# Side-chain changes in a minibinder against a UBX domain-containing protein

The starting design was a 63-residue minibinder that set two helices and two strands against a UBX domain-containing protein from Methanomicrobia. All structures here were modeled, and every effect on binding is a prediction rather than a measurement.

Target sequence: MGLSDQNLKESKNYRIMIDSEGIGHIRILRRINLRTLMEIFKDLYMELKKNPEKSPHMRIYVSPSIYEEMSDNMKYFHEFAVSCMDGTFELIIIS

Starting design: MKRVRLTLSPDLSEKLKKIFKRFLKLDEKSNGKGDDKESESIEDEFRRVVREANSDDVTFRIQ

The predicted pose of the binder on its target:
């Protein structure tokens, strides 16, 4: 876990960071497959669990066009994340 | 911006939690290396569980 706002991972397809409040943020920049989504979730979840004083809190951001392009993969992932999160998981569609 | 909300049945939720526990164990055992077959098996099980879920297992809302 970082000591402040940090990018945990960065690629042309997505960015992951944890802000100063301890909230995990996933920004989807281009279509990615379900396995990658599951791995992103797992990696961020494990980082958030390192702070025992807070329940984990995650937000994923996706544009309307990418949300539609990912179709069932996004819906399946959302079901997985909501089920597995012992904290707060939010899916946000933003232009 | 829009927020997407899901409510899942206890049955579906428990199945997905078990899949996640398997996924976490992959990291513990192998540091994620050399076990692509188990990773593919976990993804396949996940796709099967969500594909076979009834329409009543998931409630979907956009706010």
């Amino acid at each position: 876990m970082g000591l402040s706002d940090q990018n945990l991972k960065e690629s042309k397809n997505y960015r992951i960071m944890i802000d100063s409040e301890g909230i995990g943020h996933i920004r989807i920049l281009r279509r990615i497959n379900l396995r990658t989504l599951m791995e992103i979730f797992k990696d961020l979840y494990m980082e958030l669990k390192k702070n025992p004083e807070k329940s984990p809190h995650m937000r994923i951001y996706v544009s309307p066009s990418i949300y539609e392009e990912m179709s069932d993969n996004m819906k399946y992932f959302h079901e997985f994340a909501v089920s597995c999160m012992d904290g707060t998981f939010e899916l946000i569609i933003i232009s | 911006m829009k927020r997407v909300r899901l409510t899942l049945s206890p049955d579906l939720s428990e199945k997905l939690k078990k899949i996640f526990k398997r996924f976490l164990k992959l990291d513990e055992k192998s540091n994620g290396k050399g076990d692509d077959k188990e990773s593919e098996s976990i993804e396949d099980e996940f796709r099967r569980v969500v594909r076979e879920a009834n329409s009543d297992d998931v409630t979907f809302r956009i706010q």

The binder's first strand paired with a target strand, K2 and V4 forming backbone hydrogen bonds with target I93 and L91, respectively. Binder L6, L8, L16 and V58 gathered around target E79. From the first helix, F20 lay among target F41, K42, Y45, F80 and C84, while D27 formed a salt bridge with target K42. From the second, F46 covered target L34, M38, Y76 and F80. This design was the initial lead.

## 1. V58->M

V58->M ranked worse than the starting design. The second-strand valine had rested against target E79, but the methionine variant could not be placed reliably, so its contacts offered no explanation.

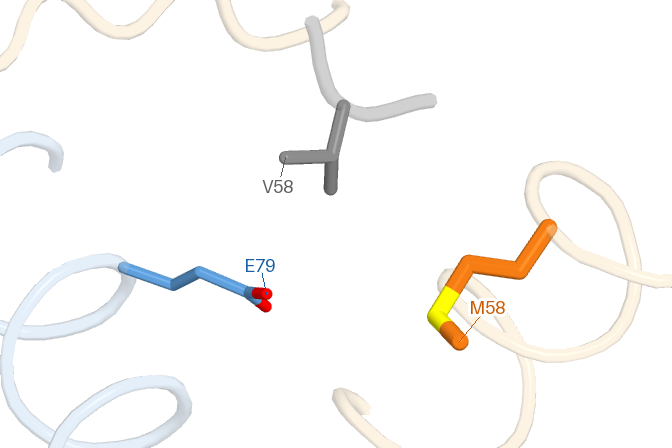
V58->M near target E79, overlaid on the earlier pose, with the old side chain gray, the new one orange and target residues blue. Dashes in these pictures mark polar contacts in a single prediction; the text goes by what most predictions agree on, which may be fewer bonds.

## 2. F60->Y

F60->Y was predicted to strengthen binding and became the current lead. The second-strand phenylalanine had only grazed target Y67. Tyrosine lay against target K75 and hydrogen-bonded to target E79, suggesting that the added hydroxyl gave an underused ring a polar anchor.

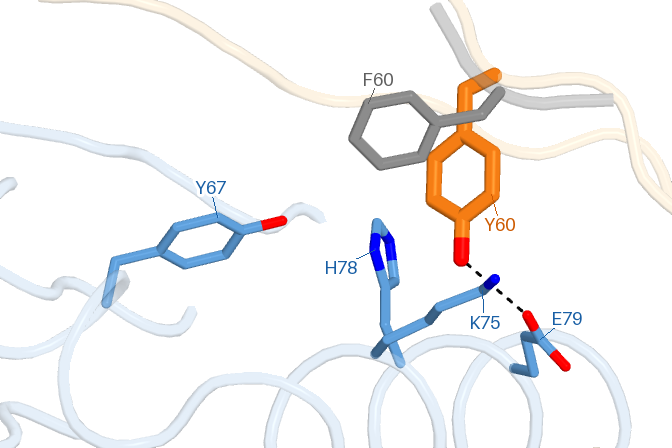
F60->Y with target Y67, K75, H78 and E79.

## 3. K2->T + L12->Y

K2->T + L12->Y ranked far better, and both changes were kept. Threonine preserved the backbone bond to target I93. In the first helix, L12 had lacked a stable partner, whereas tyrosine packed against and hydrogen-bonded to target E79. That contact was a plausible source of the gain, although neither change was tested alone.

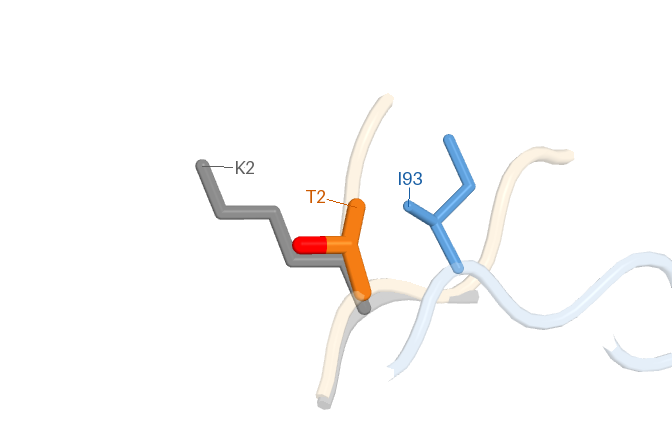
K2->T beside target I93.

## 4. F20->Y

With F20->Y, predicted affinity was far lower than for the current lead. The ring stayed among target F41, Y45, F80 and C84 but lost target K42, while binder E43 gained contact with target R35. This largely nonpolar pocket may accommodate a hydroxyl poorly, since burying one without a partner is costly.

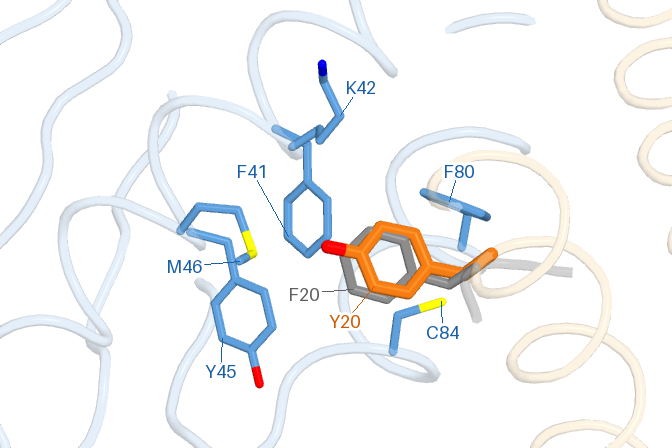
F20->Y among target F41, K42, Y45, F80 and C84.

## 5. S13->R

S13->R underperformed severely in silico. The first-helix serine had only brushed target S83; arginine packed there and hydrogen-bonded to the backbone of target V82 and M85. However, binder Y12 lost its packing against target E79, F20 lost target K42, and D27 approached the like-charged target E39. Fitting the long side chain apparently disturbed neighboring contacts.

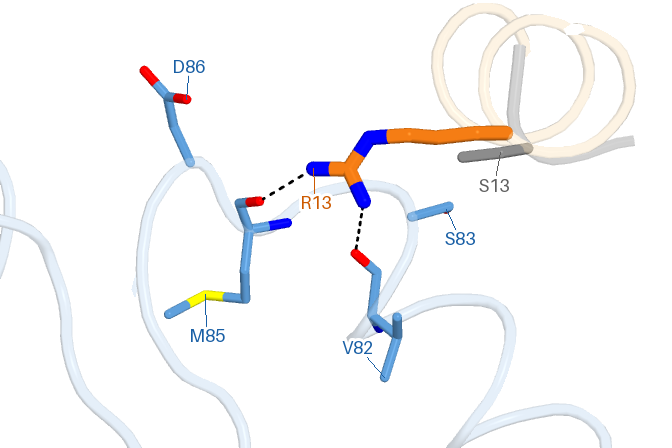
S13->R with target V82, S83, M85 and D86.

## 6. R51->G

R51->G ranked better and was carried forward. This second-helix arginine had made marginal contact with target Y76, and glycine made no lasting contact. The interface did not explain the gain, and glycine ordinarily makes a helix less stable.

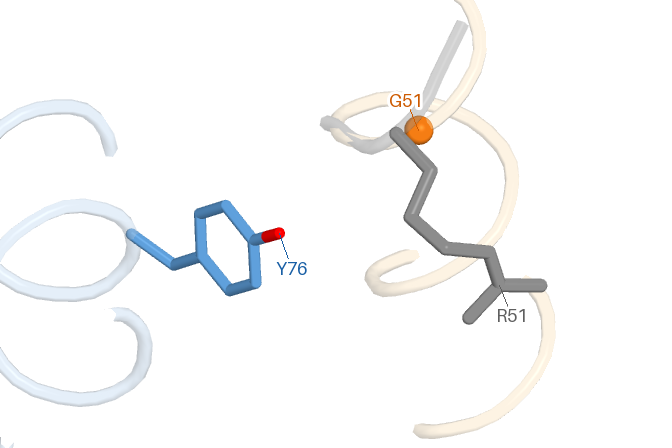
R51->G near target Y76.

## 7. V4->I + S13->R

V4->I + S13->R was predicted to weaken binding greatly. Binder residue 4 left target H78, L91 and I93 for target Y67 and Y76, and the backbone bonds from binder positions 2 and 4 disappeared. Arginine replaced the hydrogen bond that S13 now made to target S83 with packing alone. Lost strand pairing probably contributed.

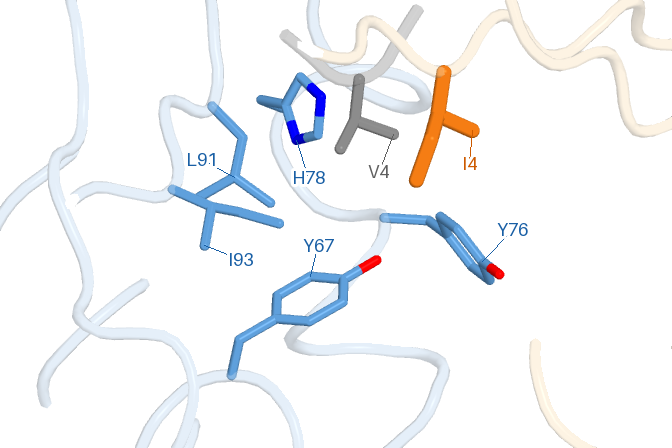
V4->I with target Y67, Y76, H78, L91 and I93.

## 8. V4->I

Alone, V4->I ranked about level with the current lead and was not kept. Isoleucine retained valine's packing and backbone bond while also reaching target Y67. The site seemed to tolerate the extra carbon, pointing to arginine as the main liability in trial 7.

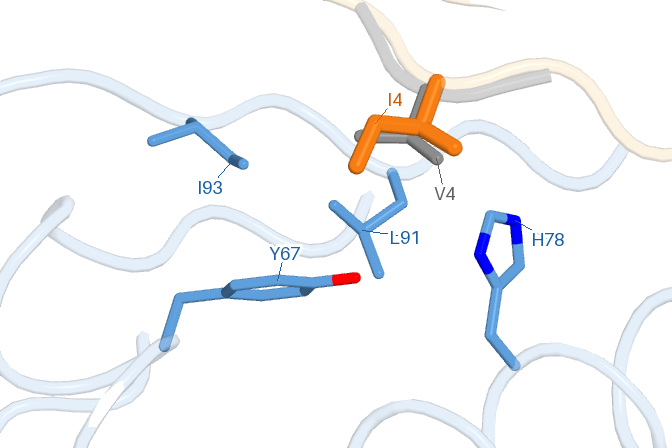
V4->I among target Y67, H78, L91 and I93.

## 9. V4->I + G51->N

V4->I + G51->N was far inferior by the score. The model gave no dependable placement from which to read contacts. Because V4->I alone had been neutral, the loss presumably came from asparagine or from the combination, even though G51 had no stable target partner.

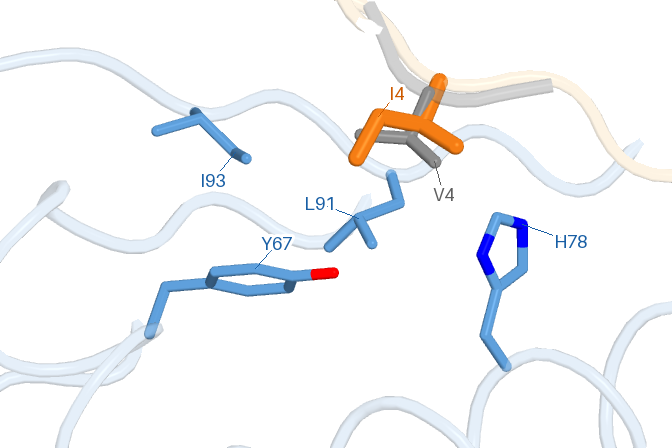
V4->I shown with target Y67, H78, L91 and I93.

## 10. S13->R

Retested on the lead carrying G51, S13->R again ranked far worse. Arginine, like serine, hydrogen-bonded to target S83, here through its backbone, but binder V4 lost target I93 and L8 lost target E79. The cost again appeared to fall on packing elsewhere.

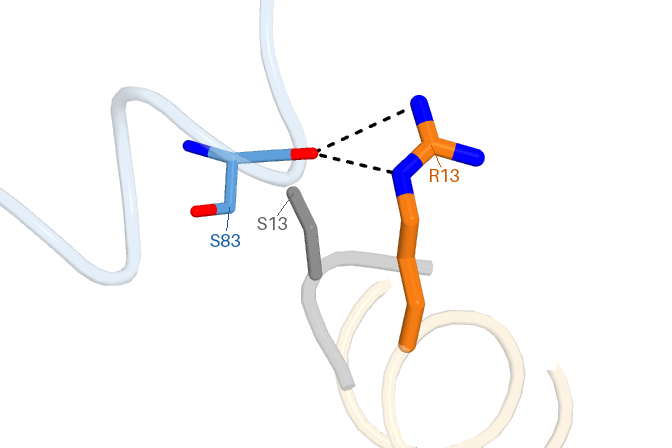
S13->R beside target S83.

## 11. R5->T + S13->R

Predicted affinity was much lower with R5->T + S13->R. First-strand R5 had no stable partner, whereas threonine touched target E90, and R13 bonded to the backbone of target S83 and M85. Meanwhile binder V4, Y12 and F46 lost packing against target I93, E79 and M38, respectively. This resembled the earlier S13->R trials and left threonine's role unresolved.

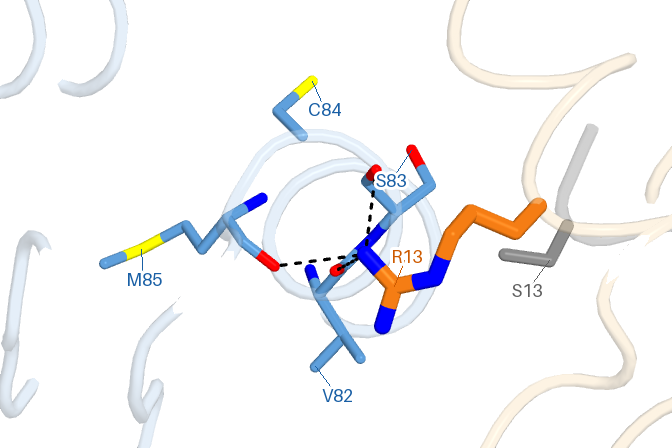
S13->R with target V82, S83, C84 and M85.

## 12. S39->P + R47->N

S39->P + R47->N, both in the second helix, ranked far worse. Proline gave up serine's faint contact with target R35, while asparagine turned a glancing contact with target N73 into a hydrogen bond. The binder shifted, separating M1 from target I92 and I94 and breaking T2's backbone bond. Proline may have distorted the helix, but the changes were not separated.

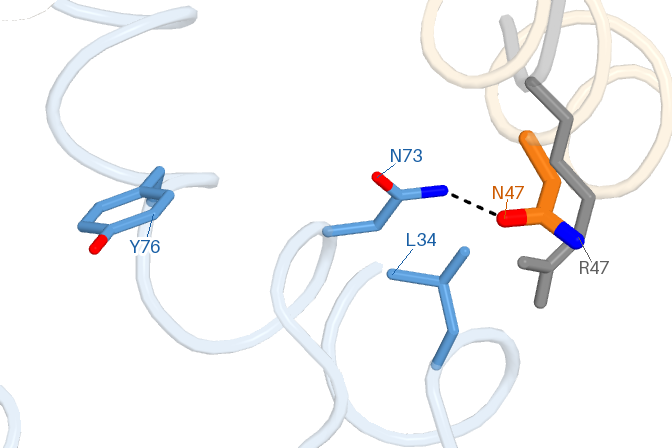
R47->N with target L34, N73 and Y76.

## 13. F20->Y

F20->Y, repeated on the current lead, underperformed by a wide margin in silico. Tyrosine kept target F41, F80 and C84 but lost both K42 and Y45, and binder E43 lost its salt bridge to target R35. This supported the inference that the pocket disfavored a hydroxyl.

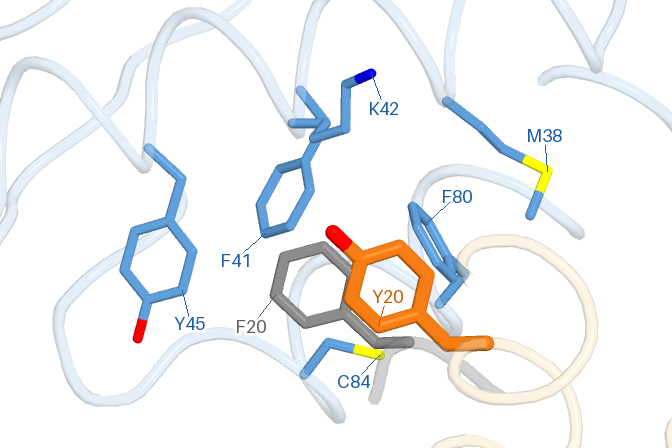
F20->Y among target M38, F41, K42, Y45, F80 and C84.

## 14. V4->I + R47->K

V4->I + R47->K left predicted affinity essentially unchanged, and the current lead stood. Isoleucine again added target Y67 with strand pairing intact. Lysine preserved the positive charge and skimmed target L34, consistent with arginine's already peripheral role.

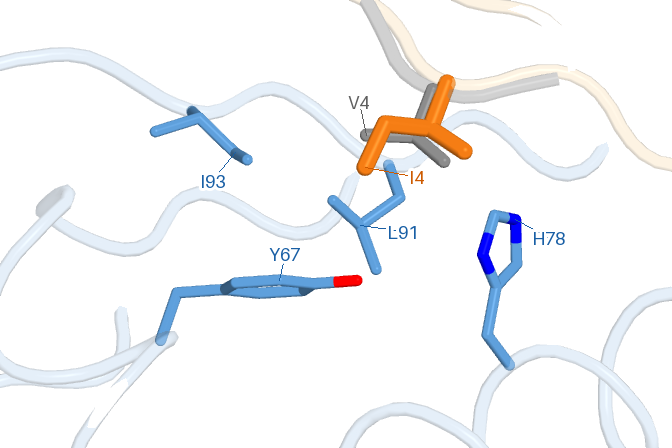
V4->I near target Y67, H78, L91 and I93.

## 15. R5->T

R5->T by itself was predicted to weaken binding sharply. Arginine had held no steady target contact, and threonine scarcely reached target H78, so local contacts did not explain the loss. An indirect effect was possible: target R35 lost its salt bridge with binder E43 and hydrogen-bonded to binder S39 instead.

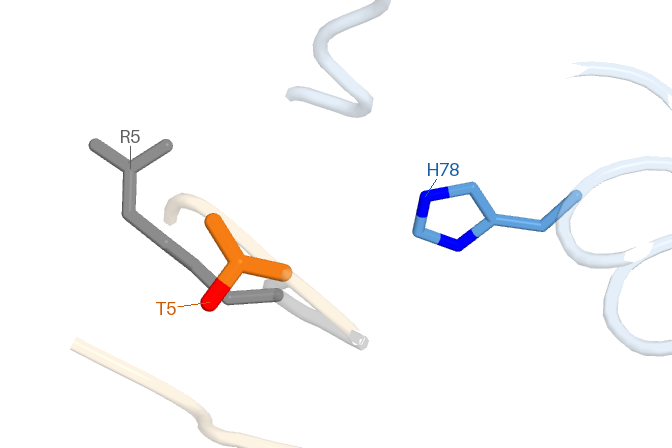
R5->T near target H78.

## 16. Y12->D + F20->A

Y12->D + F20->A ranked far worse, with no reliable bound arrangement. Aspartate would put a negative charge where tyrosine had engaged target E79, and alanine would leave the aromatic pocket largely empty. Either or both could have been responsible.

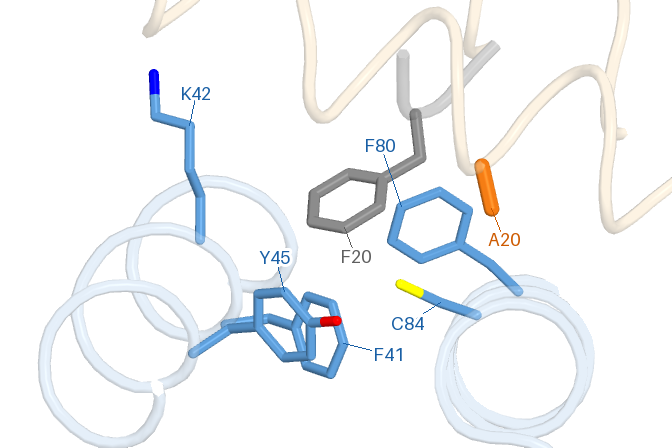
F20->A with target F41, K42, Y45, F80 and C84.

## 17. V58->Y

V58->Y was inferior to the current lead by the score. Despite its size, tyrosine made less contact with target E79 than valine had, and binder S13 lost its hydrogen bond to target S83. Together with the methionine result, this suggested that the position suited a compact side chain.

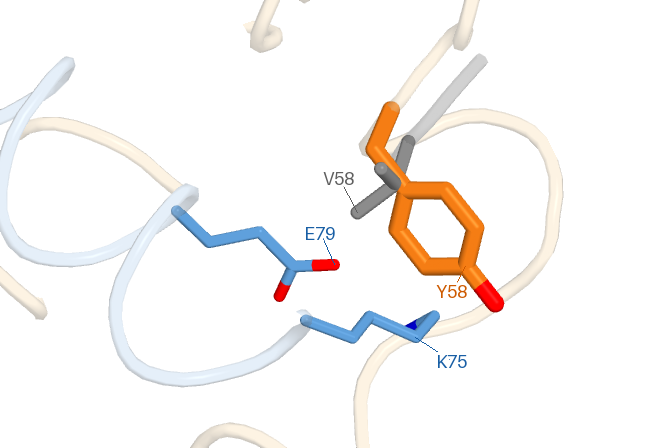
V58->Y with target K75 and E79.

## 18. T2->Y

T2->Y ranked about the same and was not adopted. Tyrosine kept the backbone bond to target I93 and added packing there without evident benefit. Lysine, threonine and tyrosine had all supported this bond, so the backbone probably mattered more than the side chain.

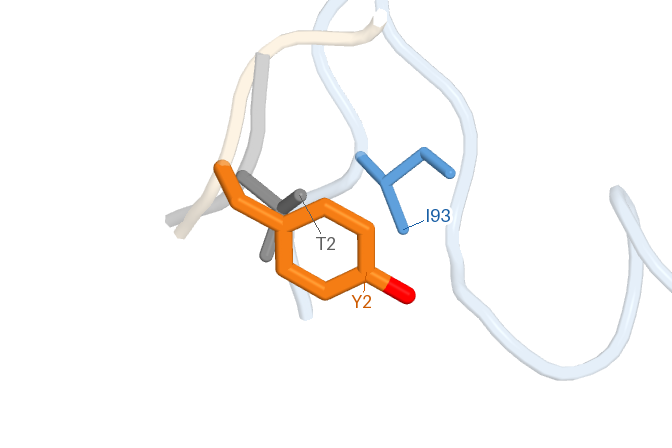
T2->Y beside target I93.

## The final design and the target's preferences

The best design emerged from trial 6, carried K2->T + L12->Y + R51->G + F60->Y, and ranked far better than the start. Its interface was modeled with confidence.

Final sequence: MTRVRLTLSPDYSEKLKKIFKRFLKLDEKSNGKGDDKESESIEDEFRRVVGEANSDDVTYRIQ

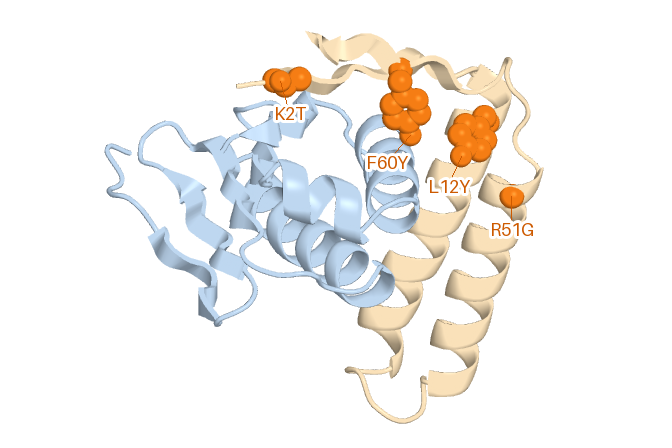
The final complex, with the target pale blue, the binder pale orange and side chains differing from the start as orange spheres.

The predictions favored a binder that paired its first strand with target L91 and I93, with valine or isoleucine at position 4. They favored phenylalanine at position 20 in the target's aromatic pocket, with nonpolar F23, L24 and F46, none of them varied, covering the adjacent helical surface. Around target E79, the preferred arrangement combined leucine packing and compact V58 with hydrogen-bonding tyrosines at 12 and 60. Binder R3, D27 and E43 supplied salt bridges to target E90, K42 and R35.

Small, polar S13 was also favored, as were R5 and G51 for reasons the contacts left unclear. The predictions argued against arginine at 13, tyrosine at 20 and bulky residues at 58, and against new contacts gained at the expense of strand pairing or established packing.